User: What chemical problem does this site on the DUF1330 domain-containing protein from an Actinomycetes bacterium pose for a binder?

Expert: It mixes aromatic and aliphatic side chains with charged ones across a helix, nearby strands and a loop. A binder has to cover the oily parts without stranding charges away from water. All structures and binding effects here are computed, not measured.

User: The target is: MLYRTGDAMHYQMNFRSKLEESALDALIRELQRRGPFAEVGPVRIGPSAWSIELVPRSPGVVVGYASVAEFQSRACRHVEIDNVSRVDPSLQAASSW

My starting baseline, a 77-residue minibinder, is: SEEERKKKILKKHRGFINFGKQAIEEDGRENPEVIAFIQKLFEIILNDYLDTYGVSEEDVSDEFKEELKSRMLSLLQ

This is the structural model for those sequences.
Amino acid sequence: MLYRTGDAMHYQMNFRSKLEESALDALIRELQRRGPFAEVGPVRIGPSAWSIELVPRSPGVVVGYASVAEFQSRACRHVEIDNVSRVDPSLQAASSW
Amino acid sequence: SEEERKKKILKKHRGFINFGKQAIEEDGRENPEVIAFIQKLFEIILNDYLDTYGVSEEDVSDEFKEELKSRMLSLLQ
Repeated sequence: MLYRTGDAMHYQMNFRSKLEESALDALIRELQRRGPFAEVGPVRIGPSAWSIELVPRSPGVVVGYASVAEFQSRACRHVEIDNVSRVDPSLQAASSW
Repeated sequence: SEEERKKKILKKHRGFINFGKQAIEEDGRENPEVIAFIQKLFEIILNDYLDTYGVSEEDVSDEFKEELKSRMLSLLQ
């Protein structure tokens, strides 16, 4: 059986922000909506540190480097991006963090 | 100084620069999407520098932009 598109390669981004949590959630979801991404709320990983996933909105949607760069260009005026990684669920152990 | 500012802005974007290096290693430097990403990465870093240090785009020379881009590209090696 072939993999499902929803389990496909995607991107993960860690960032820091001083925005209030509800404002940050609204911002991140807005930026995801403008791109080919599913709306996935940020997850707190520290006092002002957060993680998000940049996953395809639906099975037929392709998420590539251009989409991630456009997300970053809009986001970097509001948050400090610490790292971005490609995530392949079948090769997760080989991914850089 | 200007040198310290360039070092700091590139260090701030290390996560994205390393992501660009990963893209080159996995998909190749000649891949059109990788090329576009690298160009966009430079634009993001330059704009963040200008914004961070209060520098107008009109006040930066082409030589400054070329040196910053060259330094970014060497980090992708």

The first trial is I44->K. Binder I44, in helix 2, packs against target Q72 and S73. Would that be a step backward?

Expert: Yes, predicted binding worsens, and the variant cannot be placed reliably on the target. Lysine probably brings a charge where a compact nonpolar side chain fits better. The baseline stays.

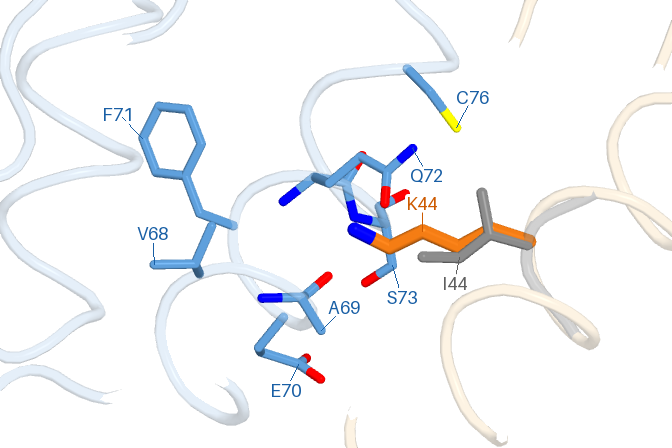
I44->K laid onto the earlier pose near target Q72 and S73, with the old side chain gray, the new one orange and target residues blue. Each close-up shows one of several predicted models, with close polar atoms joined by dashes; a bond that most other predictions lack is treated as absent in the text.

User: Binder D51, further along helix 2, has no lasting target contact. Could D51->E give a tighter hold?

Expert: Yes, the predicted hold is tighter. E51 forms a salt bridge with target R77, in the loop, probably because the extra methylene extends the carboxylate's reach. Binder F19 loses contact with target S85, but this becomes the baseline.

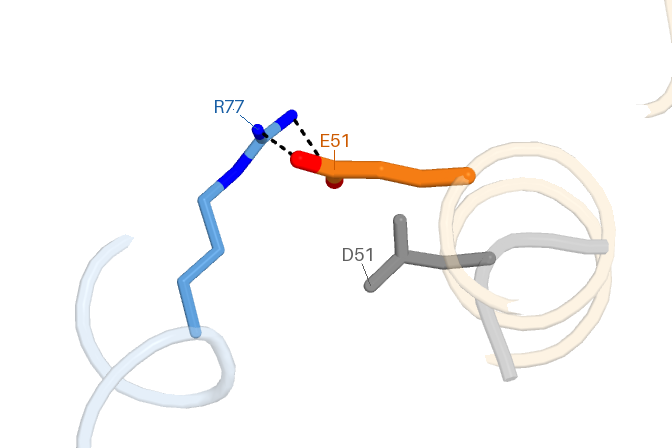
D51->E beside target R77.

User: Next come E33->R and E51->A. Binder E33 grazes target Y65, and E51 pairs with target R77. Is this variant a stronger binder?

Expert: No, it is predicted to be weaker, with no dependable pose. Alanine cannot reach R77, a plausible cost, though the two changes are not separated here. Neither is kept.

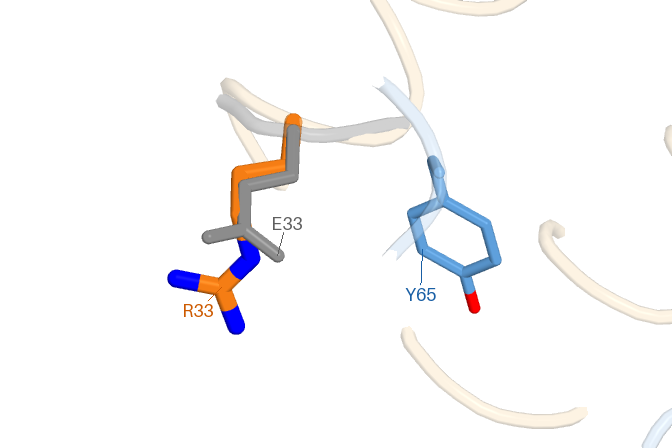
E33->R beside target Y65.

User: What would you expect from L41->M with T52->E? Neither helix 2 residue touches the target consistently.

Expert: Expect stronger binding, probably. M41 stays out of the interface, while binder E52 and D48 both gain salt bridges to target R77. That cluster of acids may outweigh binder K12 nearing the same positive charge and Q22 and D27 each losing a contact. Both changes enter the baseline, with the credit undivided.

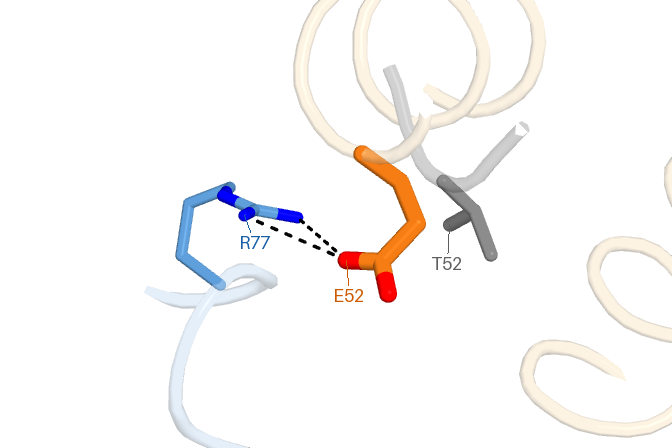
T52->E beside target R77.

User: Can I order E33->Q with F37->S without worrying about losing binding? Binder E33 skims target Y65, and F37 lies against Y65 and A69.

Expert: No, predicted binding drops sharply. Q33 reaches target V62, but S37 keeps only Y65, and binder F16 loses target I81. Replacing a broad ring with a small polar group likely uncovers the nonpolar patch, although Q33 may contribute. The baseline stands.

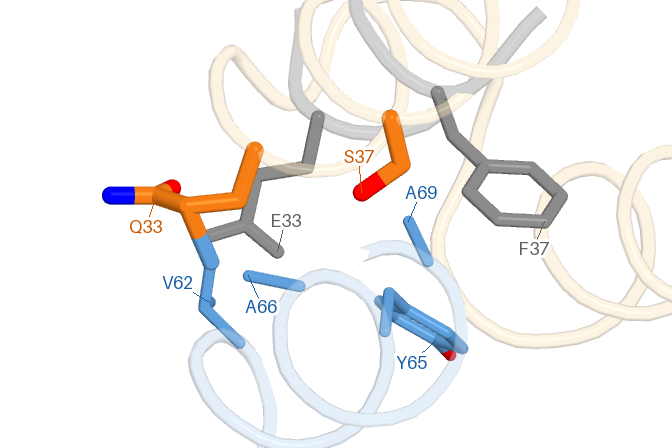
F37->S and E33->Q with target V62, Y65, A66 and A69.

User: Binder K12, in helix 1, hydrogen-bonds to the backbone of target C76, rests on E80 and sits near R77. Binder V34 packs against target Y65. Would K12->V with V34->E be a step backward?

Expert: Yes, modelled binding worsens. V12 only brushes E80 and cannot make lysine's hydrogen bond. E34 hydrogen-bonds to Y65, and binder H13 engages target Q72, but F16 loses target I81 and F37 loses A69. The new polar contacts apparently fail to repay those losses, and both changes are dropped.

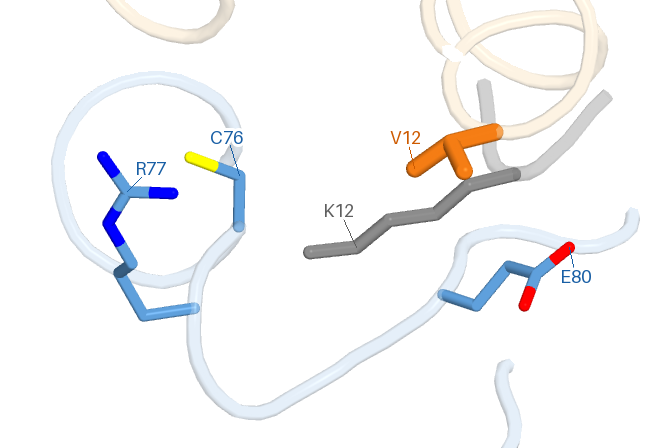
K12->V with target C76, R77 and E80.

User: Could E33->R with E51->Y tighten the hold? Binder E33 has only a glancing contact with target Y65, while E51 packs against target R77 and pairs with its charge.

Expert: No, the predicted hold stays similar, so the baseline remains. R33 still just grazes Y65. Y51 lies against R77, and the salt bridges from positions 51 and 52 disappear. Aromatic packing on arginine may compensate, which alanine could not offer in the earlier pairing with R33, though that baseline differed.

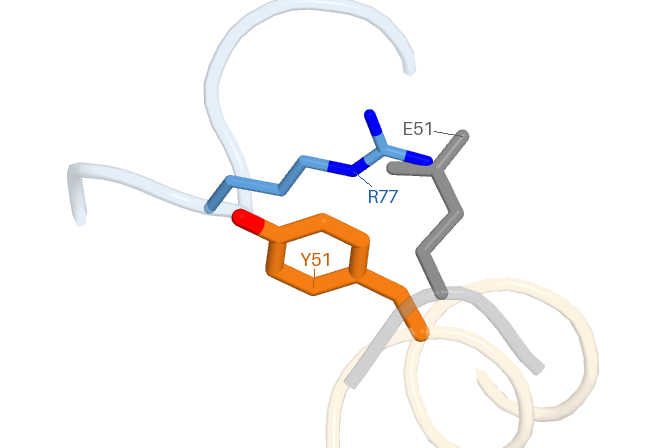
E51->Y beside target R77.

User: Binder E52 forms a salt bridge with target R77, and E57, in a loop, has no regular target contact. Is the variant with E52->R and E57->K a stronger binder?

Expert: No, it is predicted to bind about as well and is not adopted. Neither new residue engages the target. D48 also loses its bridge to R77 and E51 its packing, while K12 no longer crowds that charge. Relieved repulsion may offset the losses, or these exposed bridges may individually be worth little.

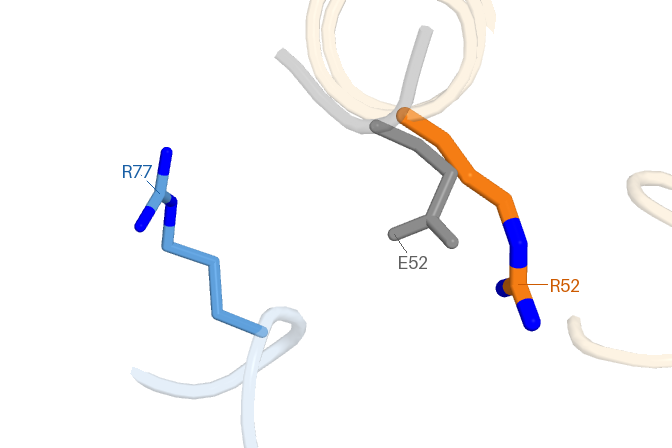
E52->R beside target R77.

User: What would you expect from F42->I in helix 2 with R71->E in helix 3? Neither binder residue keeps contact with the target.

Expert: Expect stronger binding, and both join the baseline. The new residues also stay off the target, and the only gain is binder D27 packing against target Y65 again. The contacts do little to explain this result, though a shift in the binder's own packing is possible.

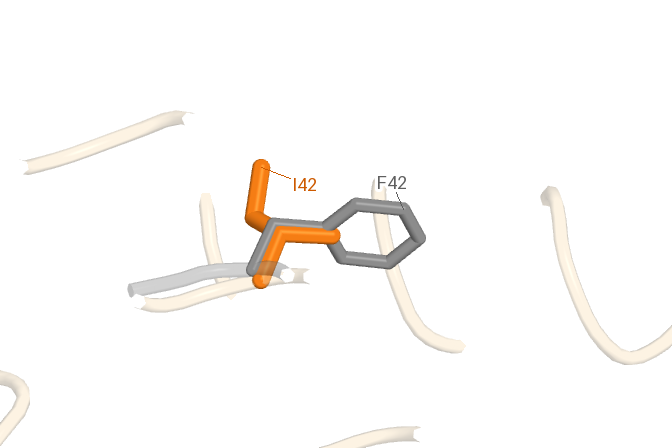
F42->I, with no target residue close enough to draw.

User: Binder F19, in helix 1, nestles among target Y11, Y65, V68 and V84. Can I order F19->E without risking binding?

Expert: No, predicted binding falls steeply, and no convincing complex emerges. This lone change removes a ring from a hydrophobic pocket and substitutes a charge that is probably costly to bury. The baseline keeps F19.

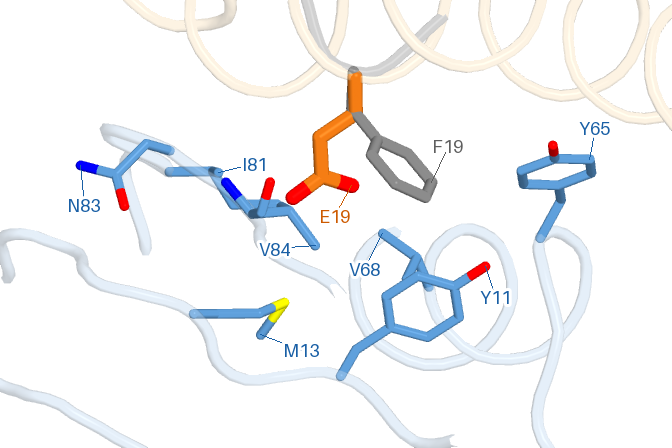
F19->E laid onto the earlier pose, with target residues including Y11, Y65, V68 and V84.

User: Would F19->K with D48->E be a step backward? Binder F19 fills that same pocket, and D48 touches target C76 and pairs with R77.

Expert: Yes, a large one in the predictions, with the binding position left uncertain. D48->E is not tested alone, but the two F19 variants together suggest that the pocket disfavors either charge. Neither change is kept.

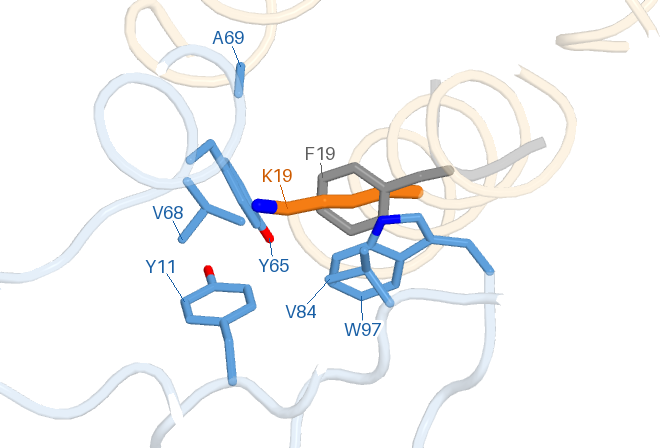
F19->K with target residues including Y11, Y65, V68 and V84.

User: Could G15->H with E51->K give a tighter hold? Binder G15 lightly touches target I81 and D82, and E51 packs and pairs with target R77.

Expert: No, the predicted hold is far looser, without a trustworthy pose. Histidine may crowd a spot where glycine lets helix 1 approach closely, and lysine may repel R77. Either could be responsible, and the baseline is unchanged.

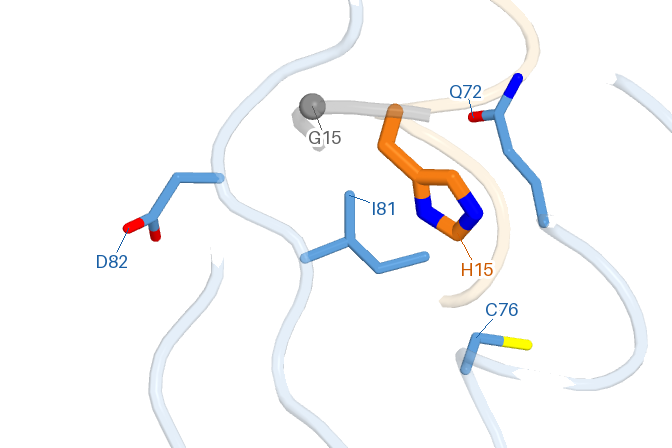
G15->H with target Q72, C76, I81 and D82.

User: Binder F37 covers target Y65 and A69, and E51 still pairs with R77. Is the variant with F37->W and E51->Q stronger?

Expert: No, it is computed to be far weaker and finds no settled placement. Tryptophan may be too bulky against the target helix, while glutamine gives up the charge pairing. Both are discarded.

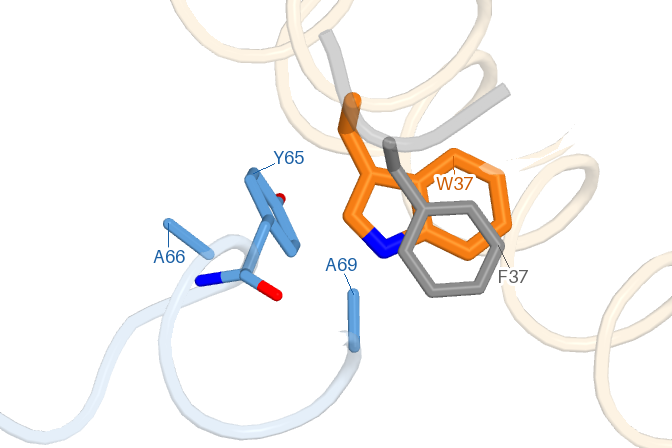
F37->W with target Y65, A66 and A69.

User: What would you expect from D48->W with E51->Q? Both binder acids form salt bridges with target R77, and D48 also touches C76.

Expert: Expect weaker binding, so the baseline stays. W48 packs against C76 and R77, and Q51 hydrogen-bonds to R77, but both salt bridges are gone. Binder F16 also loses target I81, and I44 loses C76. This milder drop with the same Q51 hints that W37 did much of the previous trial's damage.

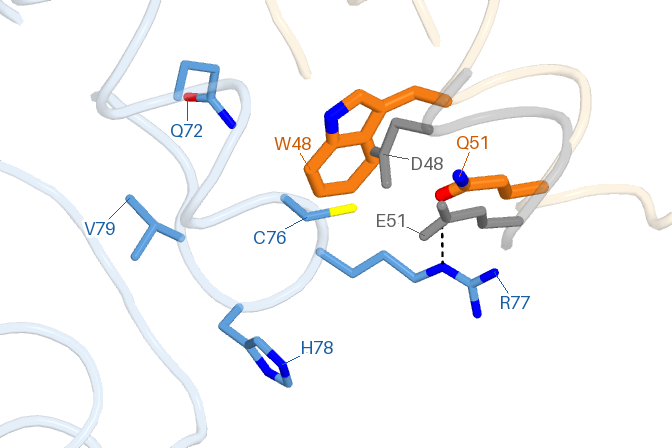
D48->W and E51->Q with target residues including C76 and R77.

User: Can I order A36->E with E67->D without losing binding? These binder positions, in helices 2 and 3, have no consistent target contacts.

Expert: Yes, predicted binding improves, and this becomes the baseline. E36 just brushes target A66, and D67 stays clear. Binder K40 gains a salt bridge with target E70, while E51 loses its bridge to R77 and I44 its contact with C76. Helix 2 may settle a little differently, but the cause is unclear.

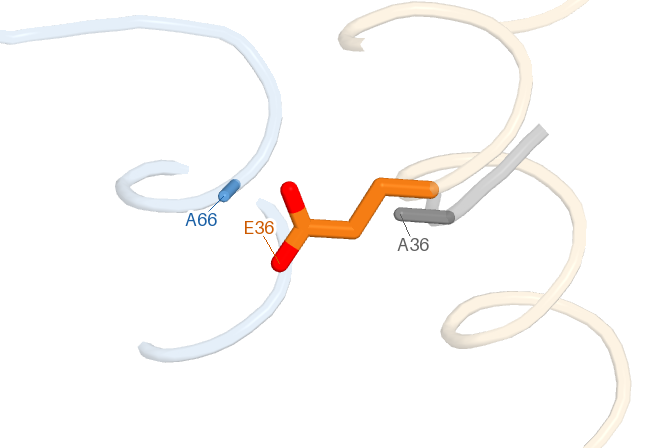
A36->E beside target A66.

User: Would F37->H with E51->R be a step backward? Binder F37 sits on target Y65 and A69, and E51 now simply packs against R77.

Expert: Yes, predicted binding worsens greatly, and neither is kept. H37 retains only Y65, R51 puts a positive charge against R77, and K40 loses its bridge to target E70. Poorer nonpolar coverage and repulsion probably both contribute.

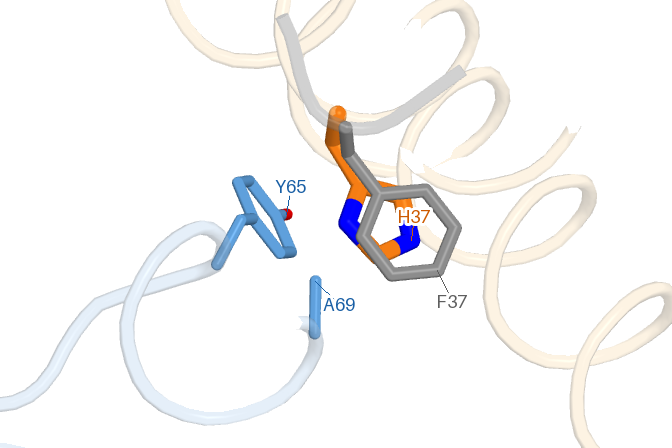
F37->H with target Y65 and A69.

User: Which design comes out best, and what does this target want?

Expert: The best carries A36->E, L41->M, F42->I, D51->E, T52->E, E67->D and R71->E. It is predicted to bind far better than the start, with a confidently modelled interface.

Its sequence is: SEEERKKKILKKHRGFINFGKQAIEEDGRENPEVIEFIQKMIEIILNDYLEEYGVSEEDVSDEFKEDLKSEMLSLLQ

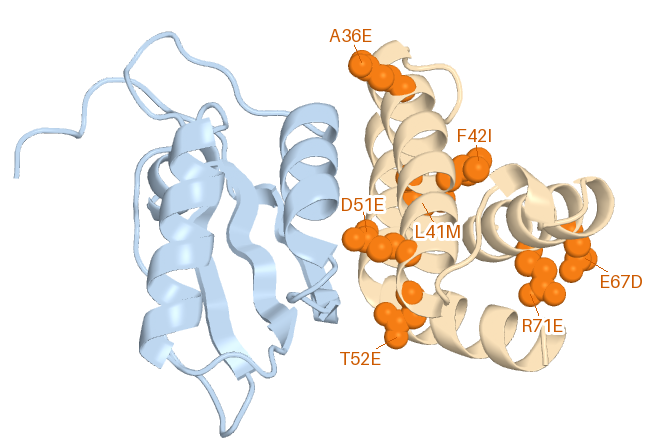
The final complex, with the target pale blue, the binder pale orange and side chains that differ from the start as orange spheres.

The predictions favor a nonpolar center. Binder F19 fills the pocket of target Y11, Y65, V68 and V84, F37 covers Y65 and A69, and I44 meets A69 and S73. Binder F16, never varied, packs against target A69, Q72 and I81.

Around that center, they favor complementary polar groups. Binder acids at 48, 51 and 52 surround target R77, although individual bridges appear dispensable and tyrosine seems tolerated at 51. Binder E26 and D27 pair with target R86, K40 pairs with E70, and K12 hydrogen-bonds to the C76 backbone.

The clearest thing the predictions disfavor is a charge at binder position 19 or lysine at 44. On evidence from paired changes only, they also argue against serine, histidine or tryptophan at 37, bulk at 15 and a positive charge at 51.